Engineer: The target is a Globin family profile domain-containing protein from a viral metagenome, possibly one domain of a longer chain. Its sequence is: MSETDILIEFKTSLINFFDELIDQFPNEGDLIVIRIFLKDQIPIKDIMDIFLLKINKDDQHLKKMVKERNESFFLDHNIFDSLGRDRINHFKKIWRSGNLDQEDKLVIWKWVDLFIHISDKYVKAKNP
The binder is a nanobody, numbered sequentially along the chain. The starting sequence is: EVQLVESGGGLVQAGGSLRLSCVASGIDIELNVLAWYRQPPGNERDWVATIYEDQTYYADSVKGRFTVSRDNAKNTLYLQMNSLEPEDTATYYCWDFFHNIWGQGTLVTVSS

Folding the sequences together gives this model.
């Protein structure tokens, strides 16, 4: 599996995730803007590099908190921090609202697991 | 330096219309994702509309009444607001996604 194939898988998965969020929350305009940005405005390698910086920070502390499903830490220190404080606060509002049940939250956690898995494949492909 | 300056707000009676403008400097609005948000008194900032290239997106509460557009020659974003309701009363902000830059806002008050 080439680095390019893994990056295509990462991009496709991110777009699919945001498409599912937009279907659930069509009035959350930040989701639409993020989806446009991921598709058309930034090279996927740059998105992967930012993701890897976030997930490996502080001896992979964020990765450990995701494995533990630590909501408080994830909402305050997630991969979206680089998009600005206002966007993070809006995601916290959606998460803490009654609009996501526990099954929805589990689906989101499984998406985050997938992104981490793809990033691990990418690192392995760069350092065979 | 990137700047966004909103104008066109004011007092209008329900059923009326206003057009808001957002003049950009330091960026080319043709190439960027731009949006309108509003903050009703005592409430959080809510998304209104987004424009990117030829694509426009609207919150359900404003669909059919509001139209986002741009004039690339004037580097200006517009929000045409028709059939205004008291619930549309808010400070309206334009926003540039890439730079995460907000304007100062323009107040719209819709009286019943």
């Amino acid at each position: 599996m080439s680095e390019t194939d893994i990056l295509i898988e990462f991009k496709t998965s991110l777009i699919n995730f945001f498409d599912e969020l937009i279907d659930q929350f069509p009035n959350e305009g930040d989701l639409i803007v993020i989806r446009i940005f991921l598709k058309d405005q930034i090279p996927i390698k740059d998105i992967m590099d930012i993701f890897l910086l976030k997930i490996n920070k502080d001896d992979q502390h964020l990765k450990k908190m995701v494995k533990e499903r630590n909501e408080s830490f994830f909402l305050d220190h997630n991969i979206f921090d680089s998009l600005g404080r206002d966007r993070i606060n809006h995601f916290k509002k959606i998460w803490r609202s009654g609009n996501l049940d526990q099954e929805d939250k589990l689906v989101i956690w499984k998406w985050v697991d997938l992104f981490i898995h793809i990033s691990d494949k990418y690192v392995k492909a760069k350092n065979p | 330096e990137v700047q966004l300056v909103e104008s066109g707000g004011g007092l209008v009676q329900a059923g009326g219309s206003l057009r808001l403008s957002c003049v950009a400097s330091g960026i080319d609005i043709e190439l960027n994702v731009l949006a309108w948000y509003r903050q009703p008194p005592g409430n959080e900032r809510d998304w209104v509309a987004t424009i990117y290239e030829d694509q426009t997106y609207y919150a359900d509460s404003v669909k059919g009444r509001f139209t986002v557009s741009r004039d690339n020659a004037k580097n200006t974003l517009y929000l045409q607001m028709n059939s205004l309701e008291p619930e549309d009363t808010a400070t309206y902000y334009c926003w540039d996604f890439f730079h995460n830059i907000w304007g100062q806002g323009t107040l719209v008050t819709v009286s019943s």
Where does it sit?

Analyst: Mostly on a helical face of the target. Target residues Ile32, Val33, Ile36 and Phe37 offer greasy surface, Asp30 and Asp40 add negative charge, and Asn27 and Arg87 lie in loops at the edges. In the starting model, binder Val33 in CDR1, Tyr52 and Tyr57 in CDR2, and Trp95 and Phe97 in CDR3 cover the greasy part. The framework helps: Trp47 packs near target Asn27 and Ile32, Tyr37 hydrogen-bonds to Asp30, and Asp60 hydrogen-bonds to Asn27. Structures and binding outcomes alike are computer predictions, with no laboratory test behind them.

Engineer: Round one is T50M, in CDR2. Up, down or flat for binding?

Analyst: Down, by prediction. Binder Thr50 only grazes target Val33 in the starting model. With Met50 the complex can't be placed with confidence, so there are no new contacts to read. Perhaps the longer side chain is too big for this spot. The starting sequence remains the working design.

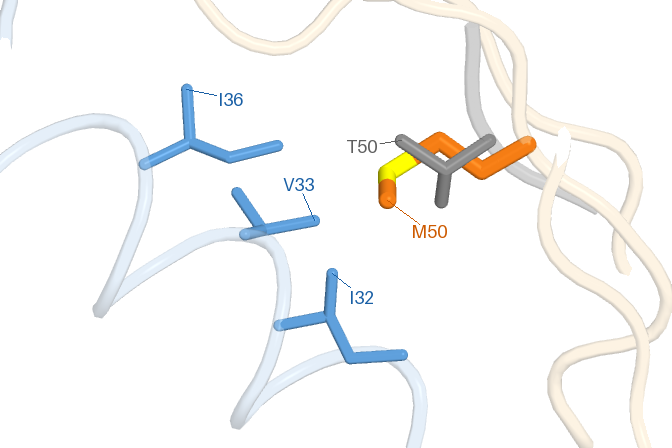
Close-up of T50M, with the old side chain in gray, the new one in orange and target residues Ile32, Val33 and Ile36 in blue. Here and below, any dashes link polar atoms that lie close in one sampled model; the text follows the consensus of the predictions, so the two can differ.

Engineer: Next is L31N, in CDR1. Is it true that this mutation would leave binding to the target unaffected?

Analyst: No, predicted binding rises. Leu31 has only slight contact with target Gln41, whereas Asn31 forms a hydrogen bond to Gln41 through its backbone. The side chain isn't making that bond, but a polar residue plausibly suits a polar neighbor better than leucine does. L31N enters the working design.

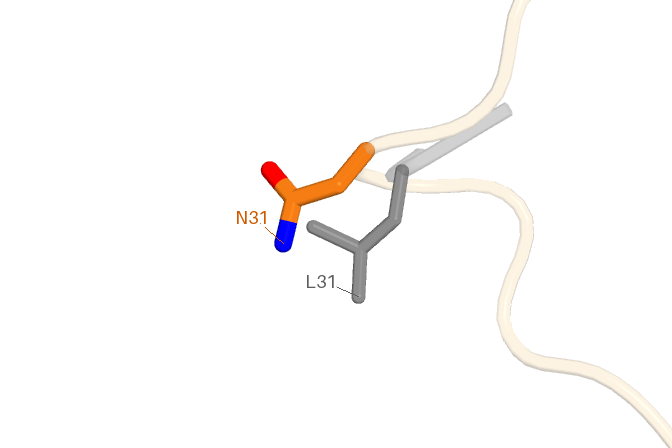
Close-up of L31N, where no target residue is close enough to be drawn.

Engineer: Now V33A, also in CDR1. Does it leave the binder's affinity intact?

Analyst: No, the predicted affinity drops. The binder's Val33 packs against the target's own Val33 and Ile36. Ala33 gives no reliable model of the complex. A likely reason is size: alanine has less greasy surface to offer those two residues. The working design keeps Val33.

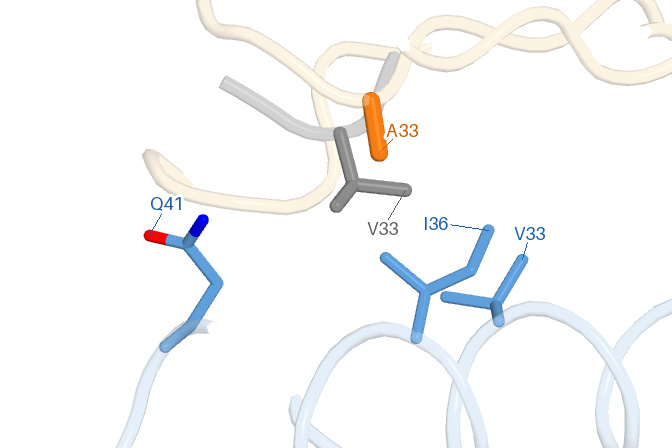
Close-up of V33A, with target residues Val33, Ile36 and Gln41.

Engineer: Back to position 31 with N31H. What is the expected outcome relative to the working design?

Analyst: Likely comparable. His31 keeps the backbone hydrogen bond to target Gln41 that Asn31 makes. Both side chains are polar, and the one recorded contact doesn't depend on either, which fits a flat prediction. The working design stays with Asn31.

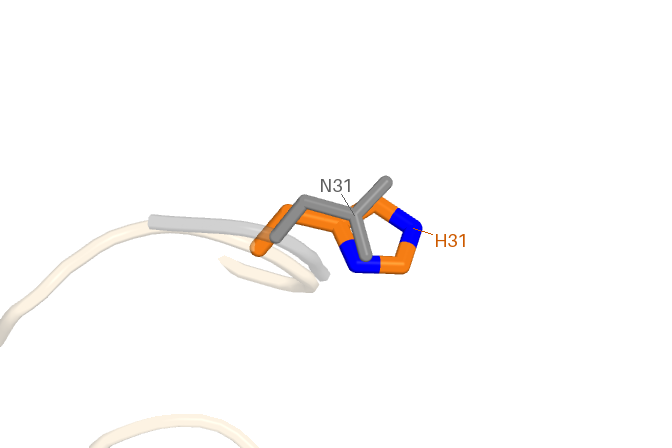
Close-up of N31H, where no target residue is close enough to be drawn.

Engineer: Position 33 again, this time V33I. Up, down or flat?

Analyst: Up, by prediction. Ile33 still packs against target Val33 and Ile36, and it now reaches Gln41 as well. The slightly larger greasy side chain probably covers more of this surface. V33I joins L31N in the working design.

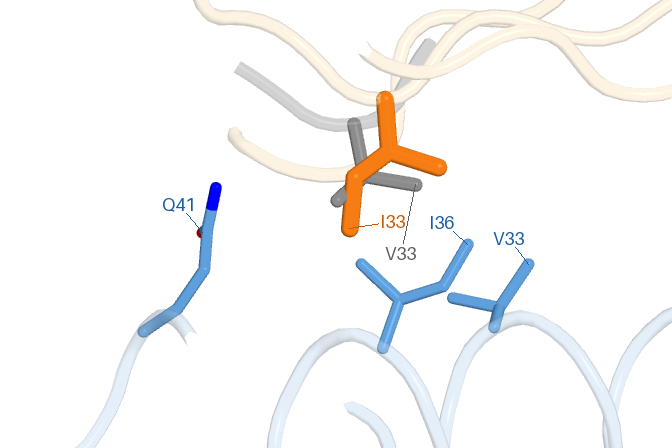
Close-up of V33I, with target residues Val33, Ile36 and Gln41.

Engineer: Over to CDR2 for Y52T. Is it true that binding would be unaffected?

Analyst: No, binding is predicted to fall sharply. Tyr52 lies against target Ile36 and Asp40, a greasy residue beside a charged one. Thr52 leaves the model without a trustworthy placement. Threonine keeps a hydroxyl but loses the aromatic ring, so the ring may be what matters. Tyr52 stays.

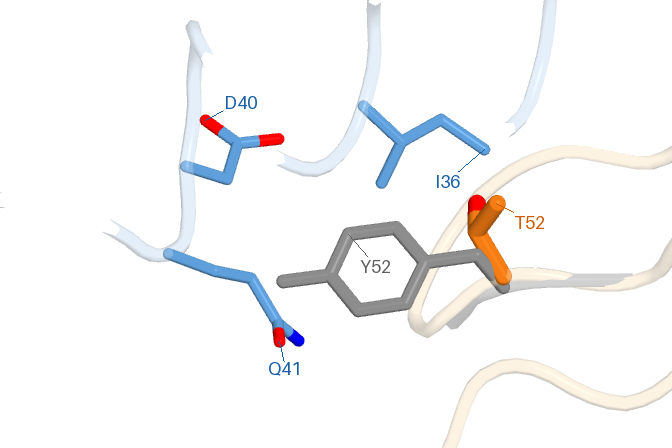
Close-up of Y52T, with the variant laid onto the earlier design's pose and target residues Ile36, Asp40 and Gln41.

Engineer: What about Y52R at the same place? Asp40 is negative, and arginine is positive. Does affinity stay intact?

Analyst: No, predicted affinity drops, again by a large margin. The charge match looks attractive on paper, but the complex with Arg52 isn't confidently modelled, so no salt bridge can be claimed. Opposite charge apparently doesn't make up for losing the aromatic ring next to Ile36. The working design is unchanged.

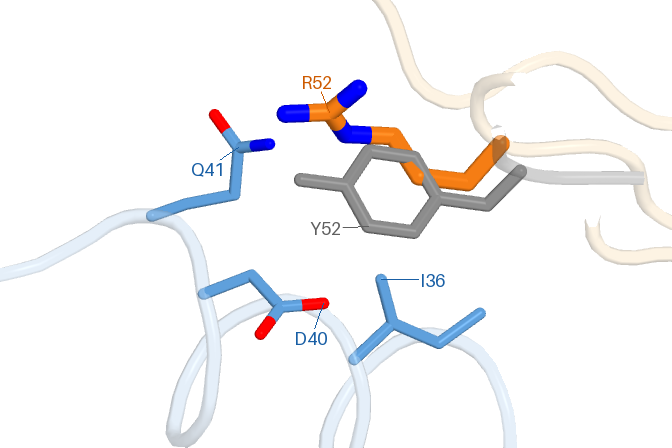
Close-up of Y52R, with target residues Ile36, Asp40 and Gln41.

Engineer: Now CDR3, with N100R. What is the expected outcome against the working design?

Analyst: Likely impaired, and badly. Asn100 hydrogen-bonds to target Arg87 and packs against it. Arg100 yields no dependable pose. The probable problem is charge: this mutation puts a positive side chain where the target already has one. Asn100 is retained.

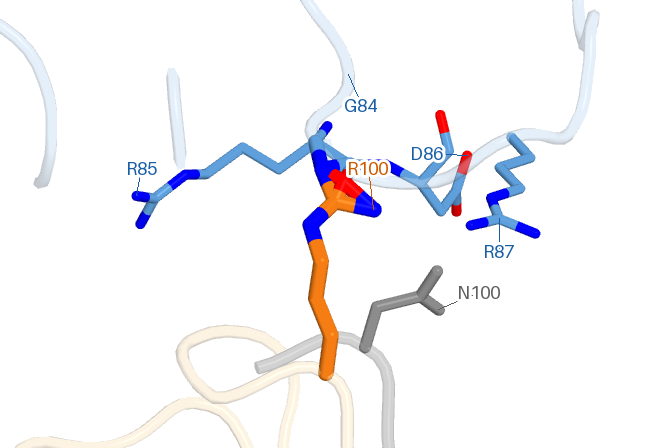
Close-up of N100R, with target residues Gly84, Arg85, Asp86 and Arg87.

Engineer: Position 50 once more, with T50W. Up, down or flat?

Analyst: Down, and the predicted loss is large. Thr50 touches target Val33 and Ile36 only lightly, and with Trp50 the model no longer settles on a credible complex. As with methionine, bulk is the likely trouble, since both replacements are much larger than threonine. Thr50 remains.

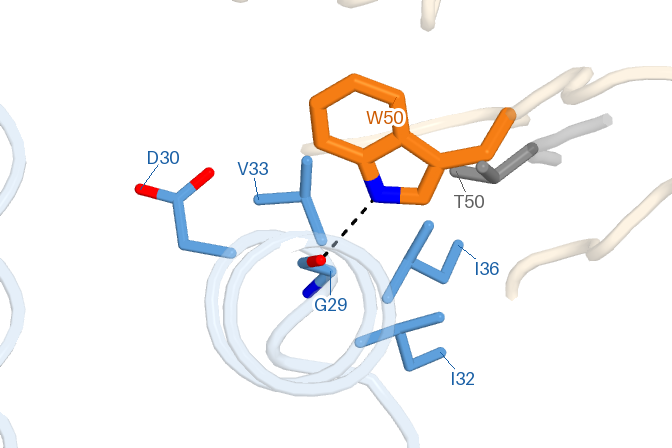
Close-up of T50W, with target residues Gly29, Asp30, Ile32, Val33 and Ile36.

Engineer: Then I33L, which swaps one greasy side chain for another of the same size. Is binding unaffected?

Analyst: No, it is predicted to drop steeply. Ile33 packs against target Val33, Ile36 and Gln41, while Leu33 gives no confident complex. Greasiness and size are nearly the same, so they can't explain this. The side chains branch differently, and shape may matter, but the contacts don't settle it. Ile33 stays.

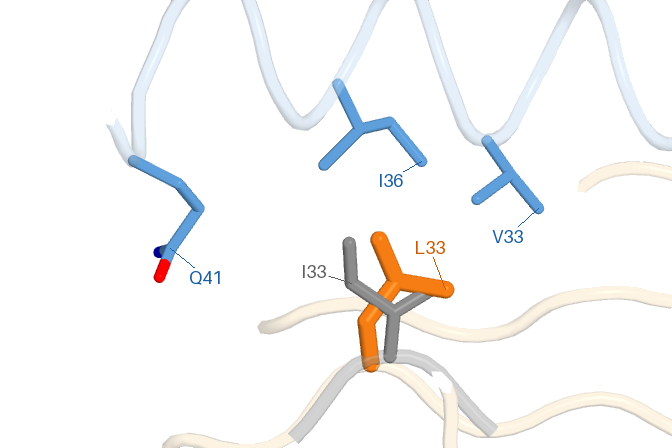
Close-up of I33L, with target residues Val33, Ile36 and Gln41.

Engineer: Next, Y57N in CDR2. Does affinity stay intact?

Analyst: Yes, predicted affinity is about the same. Tyr57 packs against target Ile32 and Ile36, and Asn57 keeps only Ile32. Elsewhere in the model, binder Tyr52 picks up packing on Gln41 and binder Gln55 packs on Ile36. Those gains may offset the smaller side chain. With no predicted advantage, Y57N isn't carried forward.

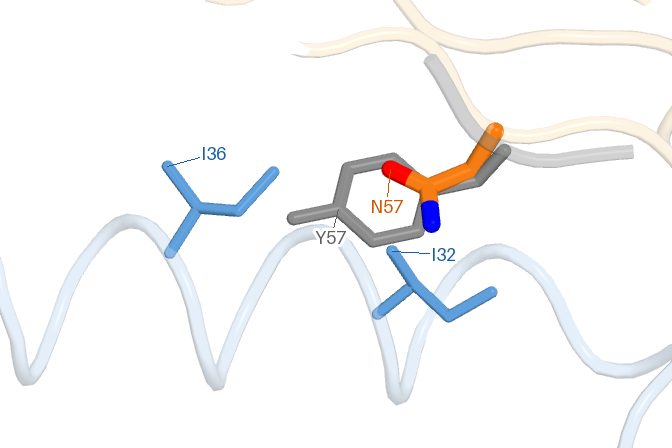
Close-up of Y57N, with target residues Ile32 and Ile36.

Engineer: Position 33 again, with I33E. What is the expected outcome?

Analyst: Likely much impaired. Ile33 sits against target Val33 and Ile36, with Gln41 nearby. Glu33 leaves no pose worth reading. A negative charge is a poor match for two greasy neighbors, which probably accounts for the loss. The working design keeps Ile33.

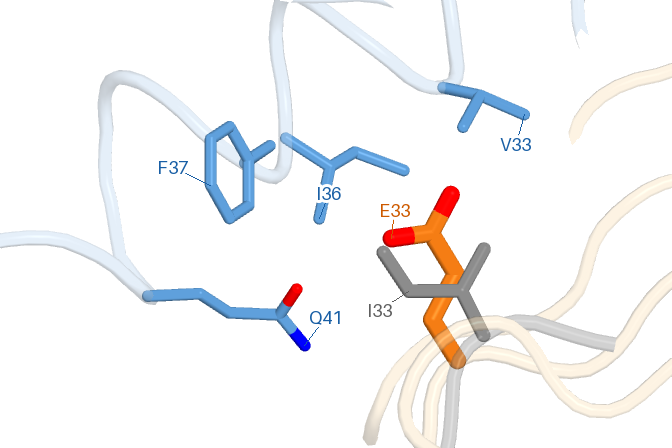
Close-up of I33E, with target residues Val33, Ile36, Phe37 and Gln41.

Engineer: A small change now: A59S, at the end of CDR2. Up, down or flat?

Analyst: Flat, by prediction. Ala59 has marginal contact with target Asn27, and so does Ser59. The added hydroxyl gains no recorded hydrogen bond, so a neutral result is reasonable. Ala59 stays in the working design.

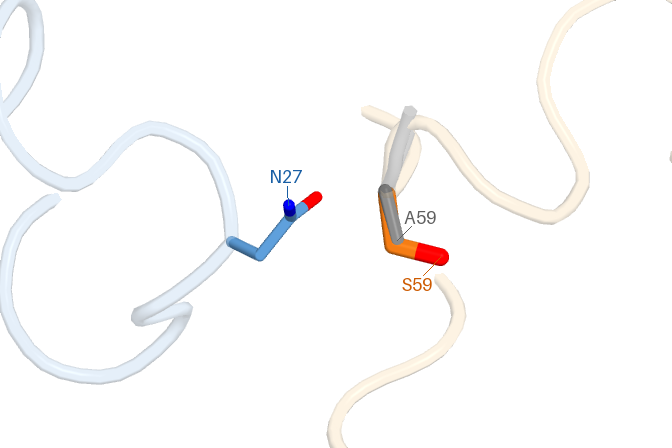
Close-up of A59S, with target residue Asn27.

Engineer: F97S removes a large aromatic from CDR3. Is it true that binding is unaffected?

Analyst: Yes, essentially unaffected in the prediction, which is surprising. Phe97 packs against target Val33, Phe37 and Arg87, and its backbone hydrogen-bonds to Arg87. Ser97 loses all of that and only brushes Arg85, while binder Tyr57 also loses its packing on Ile36. These contacts would suggest a weaker interface, so they don't explain the flat result. Phe97 is kept.

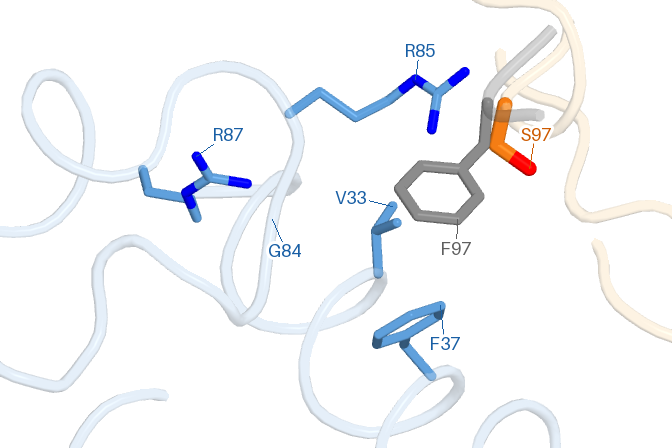
Close-up of F97S, with target residues Val33, Phe37, Gly84, Arg85 and Arg87.

Engineer: Position 52 again, with Y52M, which is greasy but not aromatic. Does affinity stay intact?

Analyst: No, a large drop is predicted. Tyr52 packs against target Ile36 and Asp40, and Met52 gives no confident placement. Threonine, arginine and methionine differ in size and charge, but none has an aromatic ring. That fits the idea that the ring is needed here. Tyr52 stays.

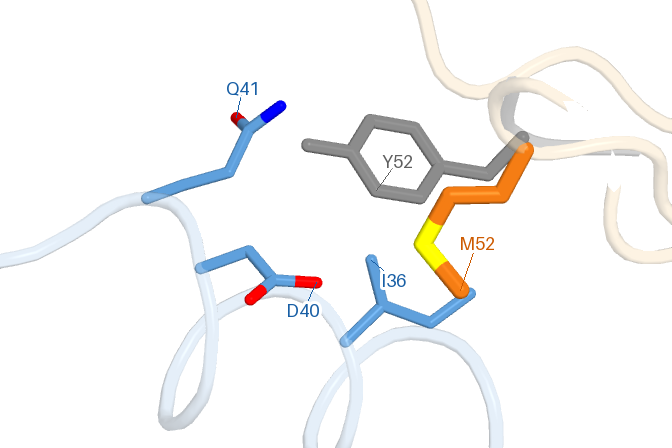
Close-up of Y52M, with the variant laid onto the earlier design's pose and target residues Ile36, Asp40 and Gln41.

Engineer: And F98N, beside Phe97 in CDR3. What is the expected outcome relative to the working design?

Analyst: Likely improved, by a wide margin. In the working design, Phe98 makes only slight contact with target Gln41 and Arg85. Asn98 hydrogen-bonds to Gln41, and its backbone hydrogen-bonds to Arg87. Nearby, binder Trp95 gains packing on Ile88, and Phe97 gains packing on Gly84 and Ile88. A polar side chain probably suits this polar edge better than phenylalanine does. F98N is carried forward.

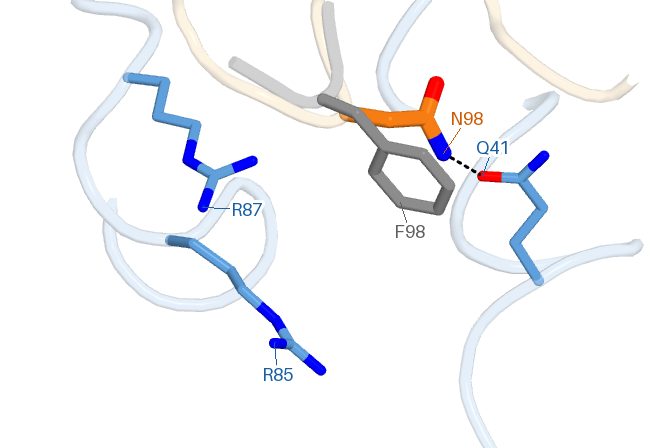
Close-up of F98N, with target residues Gln41, Arg85 and Arg87.

Engineer: So which design comes out best overall?

Analyst: The one carrying L31N/V33I/F98N, predicted to bind far better than the start. Its sequence is: EVQLVESGGGLVQAGGSLRLSCVASGIDIENNILAWYRQPPGNERDWVATIYEDQTYYADSVKGRFTVSRDNAKNTLYLQMNSLEPEDTATYYCWDFNHNIWGQGTLVTVSS

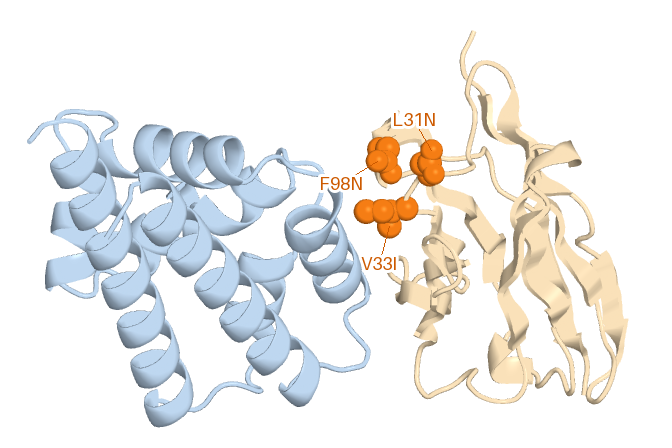
The whole final complex, with the target in pale blue, the binder in pale orange and the side chains that differ from the start as orange spheres.

Engineer: What does this target want from a binder?

Analyst: The predictions favor a greasy, well-shaped center with polar residues around it. At position 33, facing target Val33 and Ile36, isoleucine does best. Valine is weaker, and alanine, leucine and glutamate all lose ground. Position 52, against Ile36 and Asp40, favors tyrosine over every non-aromatic replacement tried.

Around target Gln41 and Arg87, polar residues look better. Asparagine or histidine serves at position 31, and asparagine at 98. Position 100 favors asparagine, while a positive charge next to Arg87 is best avoided. Position 50 should stay small, because methionine and tryptophan both hurt.

Positions 57, 59 and 97 tolerate the single change tried at each, though for 97 the contacts don't say why. Trp47, Asp60, Tyr37 and Trp95 also contact the target in the final model, but they were never varied, so their importance remains an open question.